Engineer: The target is bacterial NADH-quinone oxidoreductase subunit C: MTNETLQDIIGSWFPNPKADKTSENVEVSETEDTSEEKVEPSKPINPSLLEFTEEDSRFLNIIVQPEQLHQLMSKLKTNEQTHFDYLFCLSGVDWGEELGVVYHLESTTHRHNIVVKASTKDREKPILNSVYDIWATAEFHEREVFDFFGIKFNNHPNLKRLFLTDDWEGYPLRKDYVDEINMVIK

The starting minibinder is: MLSEEDFEALREFILEALEEMEEEGEDVGERFRLRRVFRIGSVLIIFNPKPGSSPEEIIEVIVEGFREELEEMGLEELARRIRQQFRR

Folding the sequences together gives this model.
Amino acid sequence: MTNETLQDIIGSWFPNPKADKTSENVEVSETEDTSEEKVEPSKPINPSLLEFTEEDSRFLNIIVQPEQLHQLMSKLKTNEQTHFDYLFCLSGVDWGEELGVVYHLESTTHRHNIVVKASTKDREKPILNSVYDIWATAEFHEREVFDFFGIKFNNHPNLKRLFLTDDWEGYPLRKDYVDEINMVIK
Amino acid sequence: MLSEEDFEALREFILEALEEMEEEGEDVGERFRLRRVFRIGSVLIIFNPKPGSSPEEIIEVIVEGFREELEEMGLEELARRIRQQFRR
């Protein structure tokens, strides 16, 4: 399935309620900007709650808000047209302003791939929903991300440090990490 | 900033490292199941490869999926870190 077809299918699952008023009324001729100019948004309204990009990757990239992450991921696996049955890579990232997770998904039956990104600007309490109930391998991968970035995963069955000790201060792969104790010893 | 030539050199470097792992008598797919975690800058990349996973899939994730993050490190530092991840 092509990236354009995947985008059409997946985007339709999460319609933007604000865009319904605009998209349903746009075919009406009075959208000439004479009578509606005072209520129009300052920028185009995305018809989907999902953001799609085709950056430098050959795979469709989906940016999803944390609140929709679990529902999106569950549907990506269970829908027969998408059938993303294989989570082959899970990555934690600190982008500076945001902490996030990047998921690389493959359908072994349709031979198509996508990338899903979820992030948060809340660096004090970064939270995403766990996807361990969708792909069991995510259970340990989410603990690894928690260990190094401090991103918590709601509904995770055993979210505790995996590589670092329980008394370790901070999250070593964050861009603002400073380990003054280890810096002095080293 | 890394050029396209720099990224092509990086791809070849990863392939060469993977070929050296095969010369040590291990299937690359099995080797990657054993060495599934890569730390590169402020990125933690965790693979769950299936048997017979191709090196090109791994290279695609690392090089194309995290281009901006890789550029922050510079080519020589990046090559050193990748060598450590694949050849240890």
């Amino acid at each position: 399935m092509t990236n354009e077809t995947l985008q059409d299918i997946i985007g339709s699952w999460f319609p933007n309620p604000k865009a319904d008023k605009t998209s349903e009324n746009v075919e009406v001729s009075e959208t000439e900007d004479t009578s509606e100019e005072k209520v129009e948004p300052s920028k185009p309204i995305n018809p989907s709650l999902l953001e799609f990009t085709e950056e430098d990757s050959r795979f469709l990239n989906i940016i999803v808000q944390p609140e929709q992450l679990h529902q999106l991921m569950s549907k990506l696996k269970t829908n027969e047209q998408t059938h993303f049955d294989y989570l082959f890579c899970l990555s934690g990232v600190d982008w500076g302003e945001e902490l996030g997770v990047v998921y690389h998904l493959e359908s072994t039956t349709h031979r198509h791939n996508i990338v899903v990104k979820a992030s948060t600007k809340d660096r004090e309490k970064p939270i995403l929903n766990s996807v361990y109930d969708i792909w069991a391998t995510a259970e340990f991968h989410e603990r690894e991300v928690f260990d190094f970035f401090g991103i918590k995963f709601n509904n995770h069955p055993n979210l505790k440090r995996l590589f670092l000790t329980d008394d370790w201060e901070g999250y070593p792969l964050r861009k603002d990490y400073v380990d003054e104790i280890n810096m002095v010893i080293k | 900033m890394l050029s396209e030539e720099d990224f092509e050199a990086l791809r070849e470097f990863i392939l060469e490292a993977l070929e050296e792992m095969e010369e040590e008598g291990e299937d690359v797919g099995e080797r990657f199941r054993l060495r599934r975690v890569f730390r590169i800058g402020s990125v933690l990349i965790i693979f769950n490869p299936k048997p017979g996973s191709s090196p090109e899939e791994i290279i695609e994730v690392i090089v194309e999926g995290f281009r901006e993050e890789l550029e922050e490190m510079g080519l020589e530092e990046l090559a050193r870190r990748i060598r450590q991840q694949f050849r240890r």

Analyst: All structures and binding changes here are computed predictions, not measurements.

Engineer: Is binding lost with binder Ile46 to Glu?

Analyst: No, predicted binding improves, and this mutant becomes the baseline. Position 46, on the binder's second strand, keeps its backbone pairing with target Leu90 and its packing against His141 and Glu144. Glutamate adds a hydrogen bond to that histidine, while binder Arg39 gains a salt bridge to target Glu144, perhaps offsetting repulsion between the glutamates.

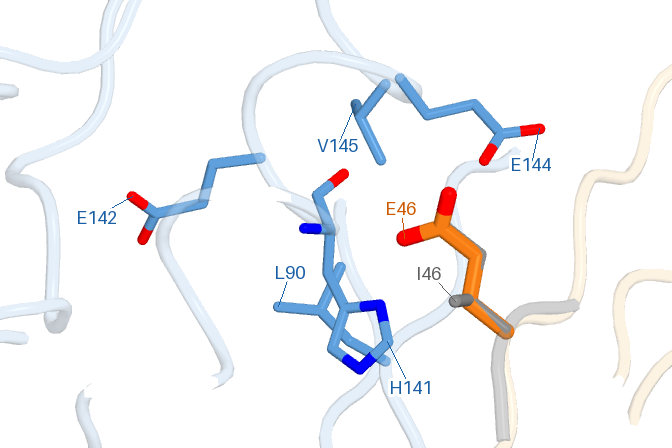
Ile46 to Glu, with the old side chain gray, the new one orange, and target residues including Leu90, His141 and Glu144 blue. The close-ups each come from a single predicted structure, whose polar contacts are dashed; the text follows the consensus of the predictions, so the two can differ.

Engineer: Determine whether binding rises after binder Lys50 to Arg.

Analyst: No, it is predicted to fall sharply. Either loop residue contacts target Tyr86 and forms a salt bridge with Glu106, so local contacts don't explain it. Farther away, binder Arg39 and Glu46 lose their new bonds.

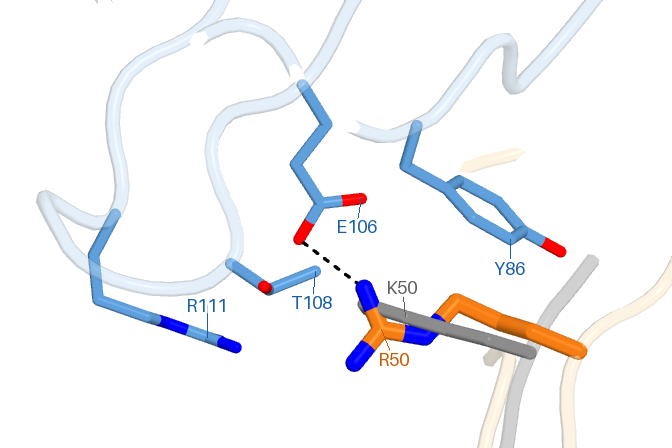
Lys50 to Arg beside target Tyr86 and Glu106.

Engineer: Does combining binder Arg39 to Pro, Phe47 to Gln and Glu64 to Ser gain or lose affinity?

Analyst: It loses much of its predicted affinity, with no reliable bound arrangement. The original residues touch target Glu144, Cys89 and Ser57, respectively. Proline may distort the first strand, but the substitutions' effects can't be separated.

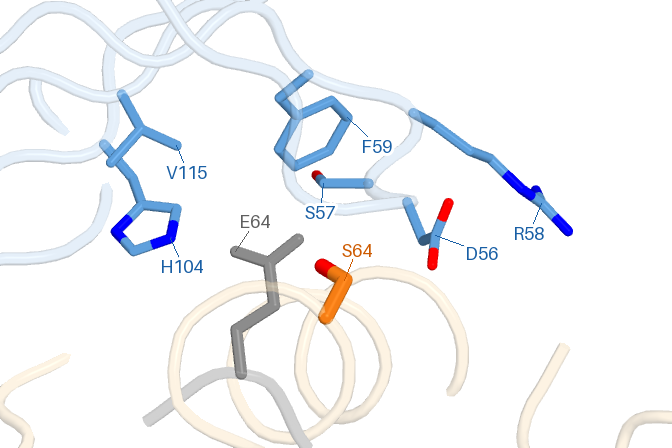
Glu64 to Ser near target Ser57 and His104.

Engineer: Is binding lost with binder Phe47 to Met?

Analyst: Yes, modelled binding declines steeply. The second-strand ring rests against target Phe88 and Cys89, whereas methionine keeps only Cys89. A flexible, unbranched chain may fill this space less well.

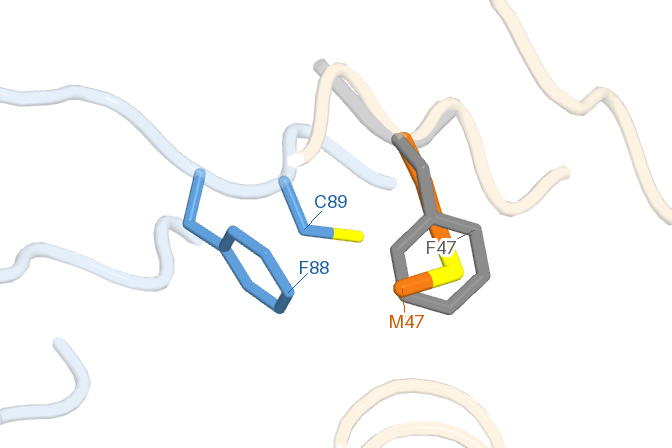
Phe47 to Met beside target Phe88 and Cys89.

Engineer: Does binding rise after binder Asn48 to Gln?

Analyst: No, predicted binding falls greatly, and the binder's placement becomes uncertain. This loop asparagine hydrogen-bonds to target Thr137 while its backbone bonds to Tyr86 and Phe88. Glutamine offers the same amide, but its reach probably doesn't suit that geometry.

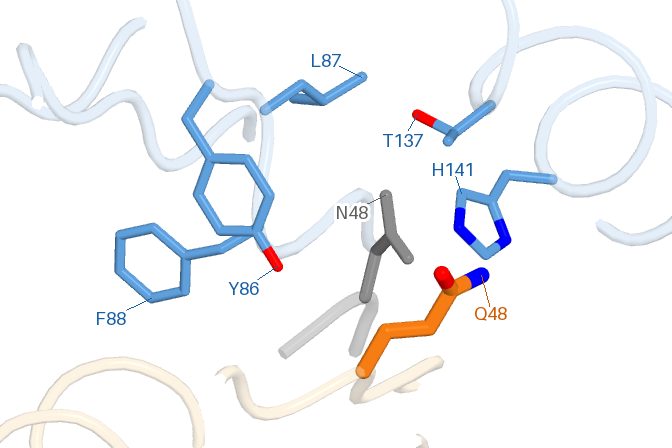
Asn48 to Gln among target Tyr86, Phe88 and Thr137.

Engineer: Explain whether binder Leu44 to Ala, Glu46 to Leu and Phe47 to Leu together gain or lose affinity.

Analyst: They lose heavily in computed affinity, and the binder shifts. The second strand stays paired, but Ala44 gives up packing against target Glu144 and Val145, Leu46 cannot hydrogen-bond to target His141, and Leu47 leaves target Phe88. Poorer hydrophobic burial may contribute, though no substitution is isolated.

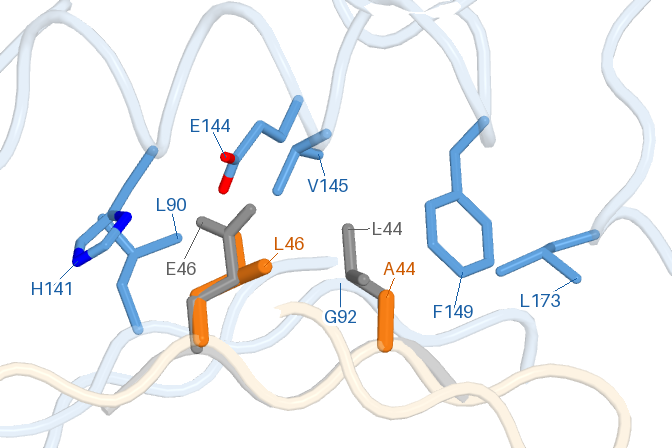
Glu46 to Leu and Leu44 to Ala near target His141, Val145 and Phe149.

Engineer: Is binding lost with binder Ile58 to Leu?

Analyst: No, predicted binding is roughly preserved, and the baseline stays. This third-helix isoleucine only grazes target Phe88, and leucine makes no lasting contact. Binder Glu46 also loses its hydrogen bond to target His141, suggesting that bond is dispensable.

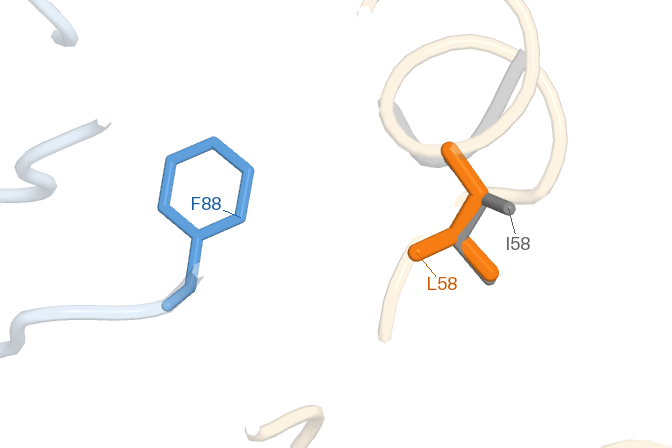
Ile58 to Leu near target Phe88.

Engineer: Determine whether binding rises after binder Arg35 to Lys, Arg39 to His and Lys50 to Val.

Analyst: No, it falls a long way in the prediction. Loop position 35 has little contact to lose. His39 keeps target Leu173 but loses Phe148 and the Glu144 salt bridge, while Val50 keeps packing against target Tyr86 but cannot pair with Glu106. The missing charge pairs plausibly contribute.

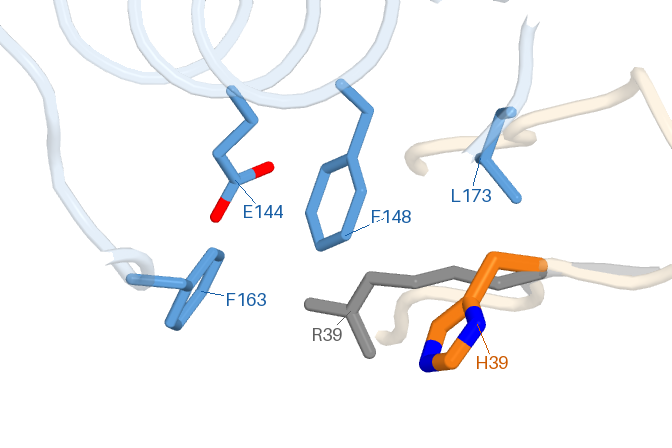
Arg39 to His near target Glu144, Phe148 and Leu173.

Engineer: Does the binder Gly41 to Trp mutant gain or lose affinity against the baseline?

Analyst: It is expected to lose a great deal, and no dependable complex emerges. The loop glycine just brushes target Leu173 and Lys186. Tryptophan may crowd the turn or disfavor a backbone shape that glycine allows.

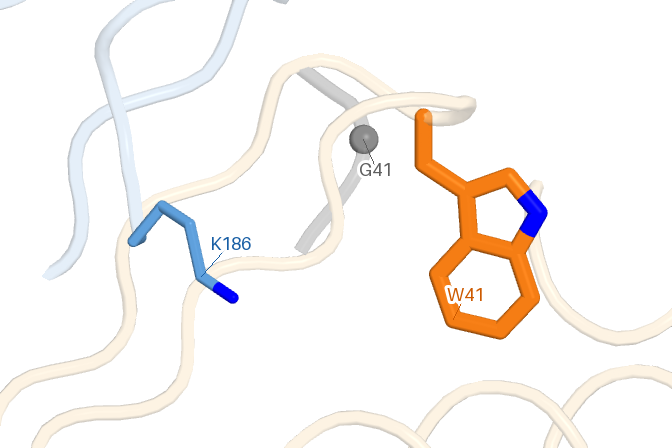
Gly41 to Trp near target Lys186.

Engineer: Is binding lost with binder Phe47 to Leu, Lys50 to Arg and Glu57 to Ala?

Analyst: Yes, computed binding declines sharply. Leu47 retains contact with target Phe88 and Cys89, but Ala57, on the third helix, scarcely reaches that phenylalanine. Arg50 keeps its salt bridge yet approaches the target's positive Arg111. Since Arg50 also fares badly alone, it is a likely contributor.

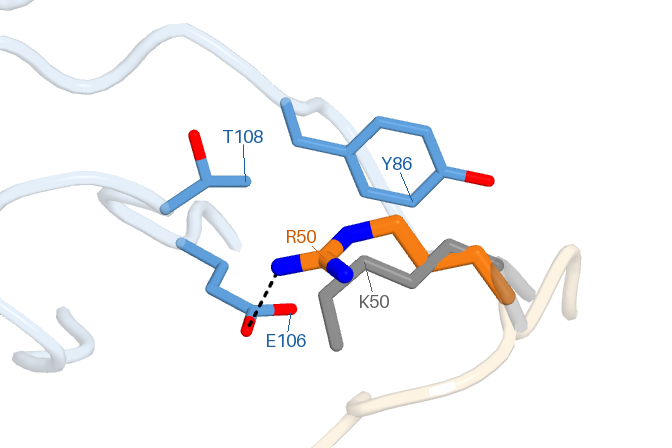
Lys50 to Arg beside target Tyr86, Glu106 and Thr108.

Engineer: Does binding rise after binder Asn48 to Ser?

Analyst: No, predicted binding drops steeply, leaving no trustworthy placement. Serine may be too short to reproduce asparagine's bond to target Thr137. With glutamine also disfavored, this loop seems to need a particular reach as well as polarity.

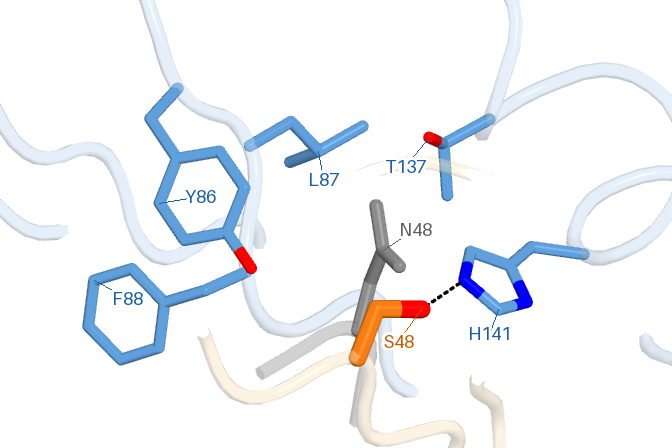
Asn48 to Ser among target Tyr86, Phe88 and Thr137.

Engineer: Explain whether binder Phe47 to Leu, Pro55 to Leu and Val61 to Ala together gain or lose affinity.

Analyst: They gain predicted affinity, and all three join Glu46 in the baseline. Leu47 keeps target Phe88 and Cys89. On the third helix, position 55 has no lasting target contact either way, while Ala61 keeps target Cys89 and His104 but releases Phe88.

The binder's first helix gains contacts: Phe7 and Arg11 meet target Asp56, and Glu8 forms a salt bridge with target Arg58. Smaller side chains at 47 and 61 may let the binder settle differently, but no single substitution can take the credit.

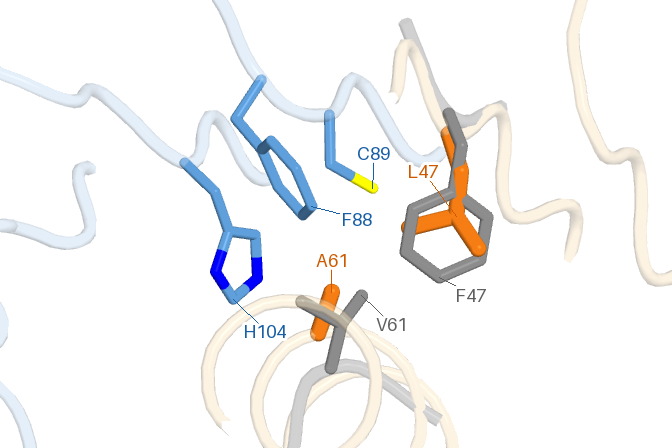
Val61 to Ala and Phe47 to Leu beside target Phe88, Cys89 and His104.

Engineer: Is binding lost with binder Arg11 to Leu, Ser42 to Ile and Lys50 to Met?

Analyst: Yes, modelled binding declines greatly, and the bound position is unresolved. Arg11 and the loop residue Ser42 hydrogen-bond to the target backbone at Asp56 and Leu173, respectively, and Lys50 pairs with target Glu106. Hydrophobic side chains cannot make such polar bonds, which may explain the combined loss.

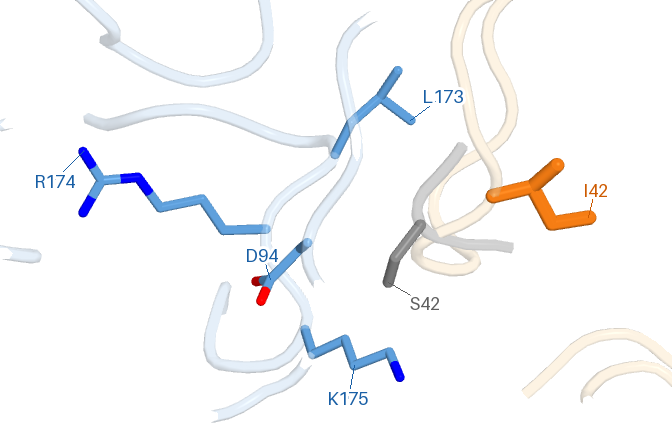
Ser42 to Ile near target Asp94, Leu173 and Lys175.

Engineer: Determine whether binding rises after binder Glu57 to Lys.

Analyst: No, predicted binding stays about flat, so the baseline keeps Glu57. Lysine replaces a like-charge approach to target Glu106 with a salt bridge, but gives up the hydrogen bond to target Asn113. Binder Lys50 also loses its own bridge to that glutamate, so the changes may cancel.

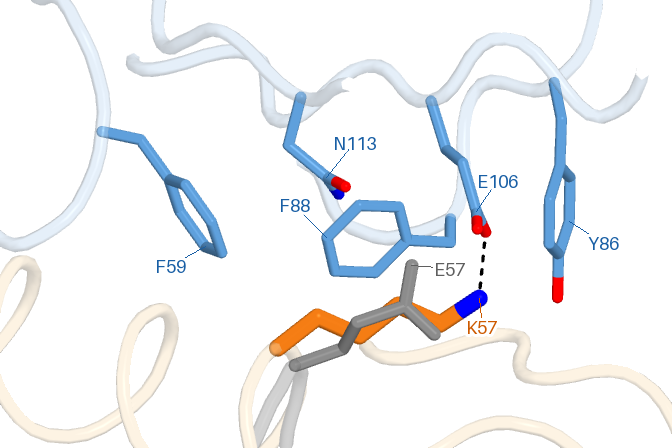
Glu57 to Lys near target Phe88, Glu106 and Asn113.

Engineer: Does the binder Ile62 to Phe mutant gain or lose affinity?

Analyst: It gains predicted affinity and becomes the baseline. Neither residue at this third-helix position steadily touches the target. Binder Glu64 gains a hydrogen bond to target Ser57 but loses packing against Lys117, and binder Leu47 leaves target Phe88. These contacts don't clearly explain the gain; the ring may improve packing within the binder.

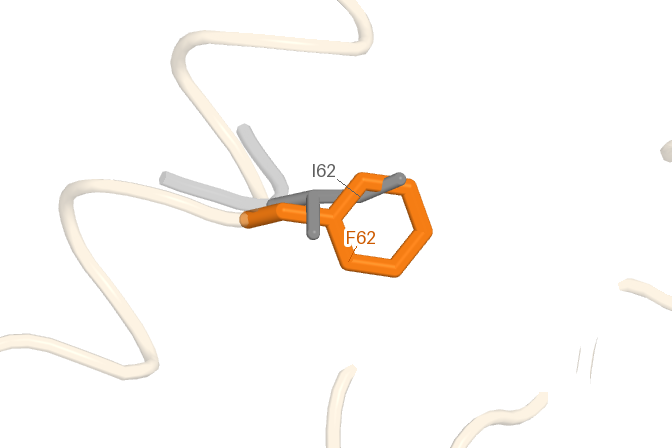
Ile62 to Phe, with no target residue close enough to be drawn.

Engineer: Which design is best overall?

Analyst: That mutant, which carries Glu46, Leu47, Leu55, Ala61 and Phe62. It is predicted to bind far better than the start, with a confidently modelled interface.

Its sequence is: MLSEEDFEALREFILEALEEMEEEGEDVGERFRLRRVFRIGSVLIELNPKPGSSLEEIIEAFVEGFREELEEMGLEELARRIRQQFRR

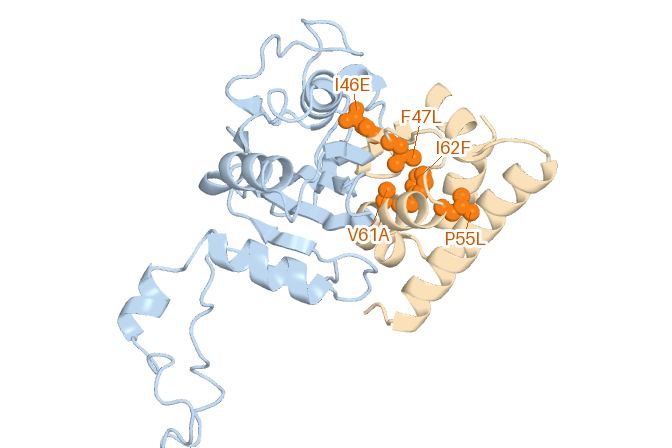
The final complex, with the target pale blue, the binder pale orange and side chains differing from the start as orange spheres.

Engineer: What does this target want from a binder?

Analyst: The predictions favor an extended segment whose backbone at binder positions 42, 44, 46 and 48 pairs with target Asp94, Gly92, Leu90 and Phe88. Along it, they favor glutamate at 46 beside target His141 and asparagine at 48. Hydrophobic Leu44 covers target Val145, Phe148 and Phe149, while Ser42 supplies a small polar group, though neither is varied alone. On the flanks, the binder does best with glycine at 41 and lysine at 50 facing target Glu106.

The favored binder also combines Leu47, Leu55 and small Ala61, with aromatic Phe62 behind the interface and its helices reaching the target loop around Asp56 and Arg58.

The predictions argue against tryptophan at binder position 41, methionine at 47, resizing Asn48, arginine at 50, and removing several polar contacts at once. Even chemically conservative substitutions along this segment can cost much of the predicted affinity.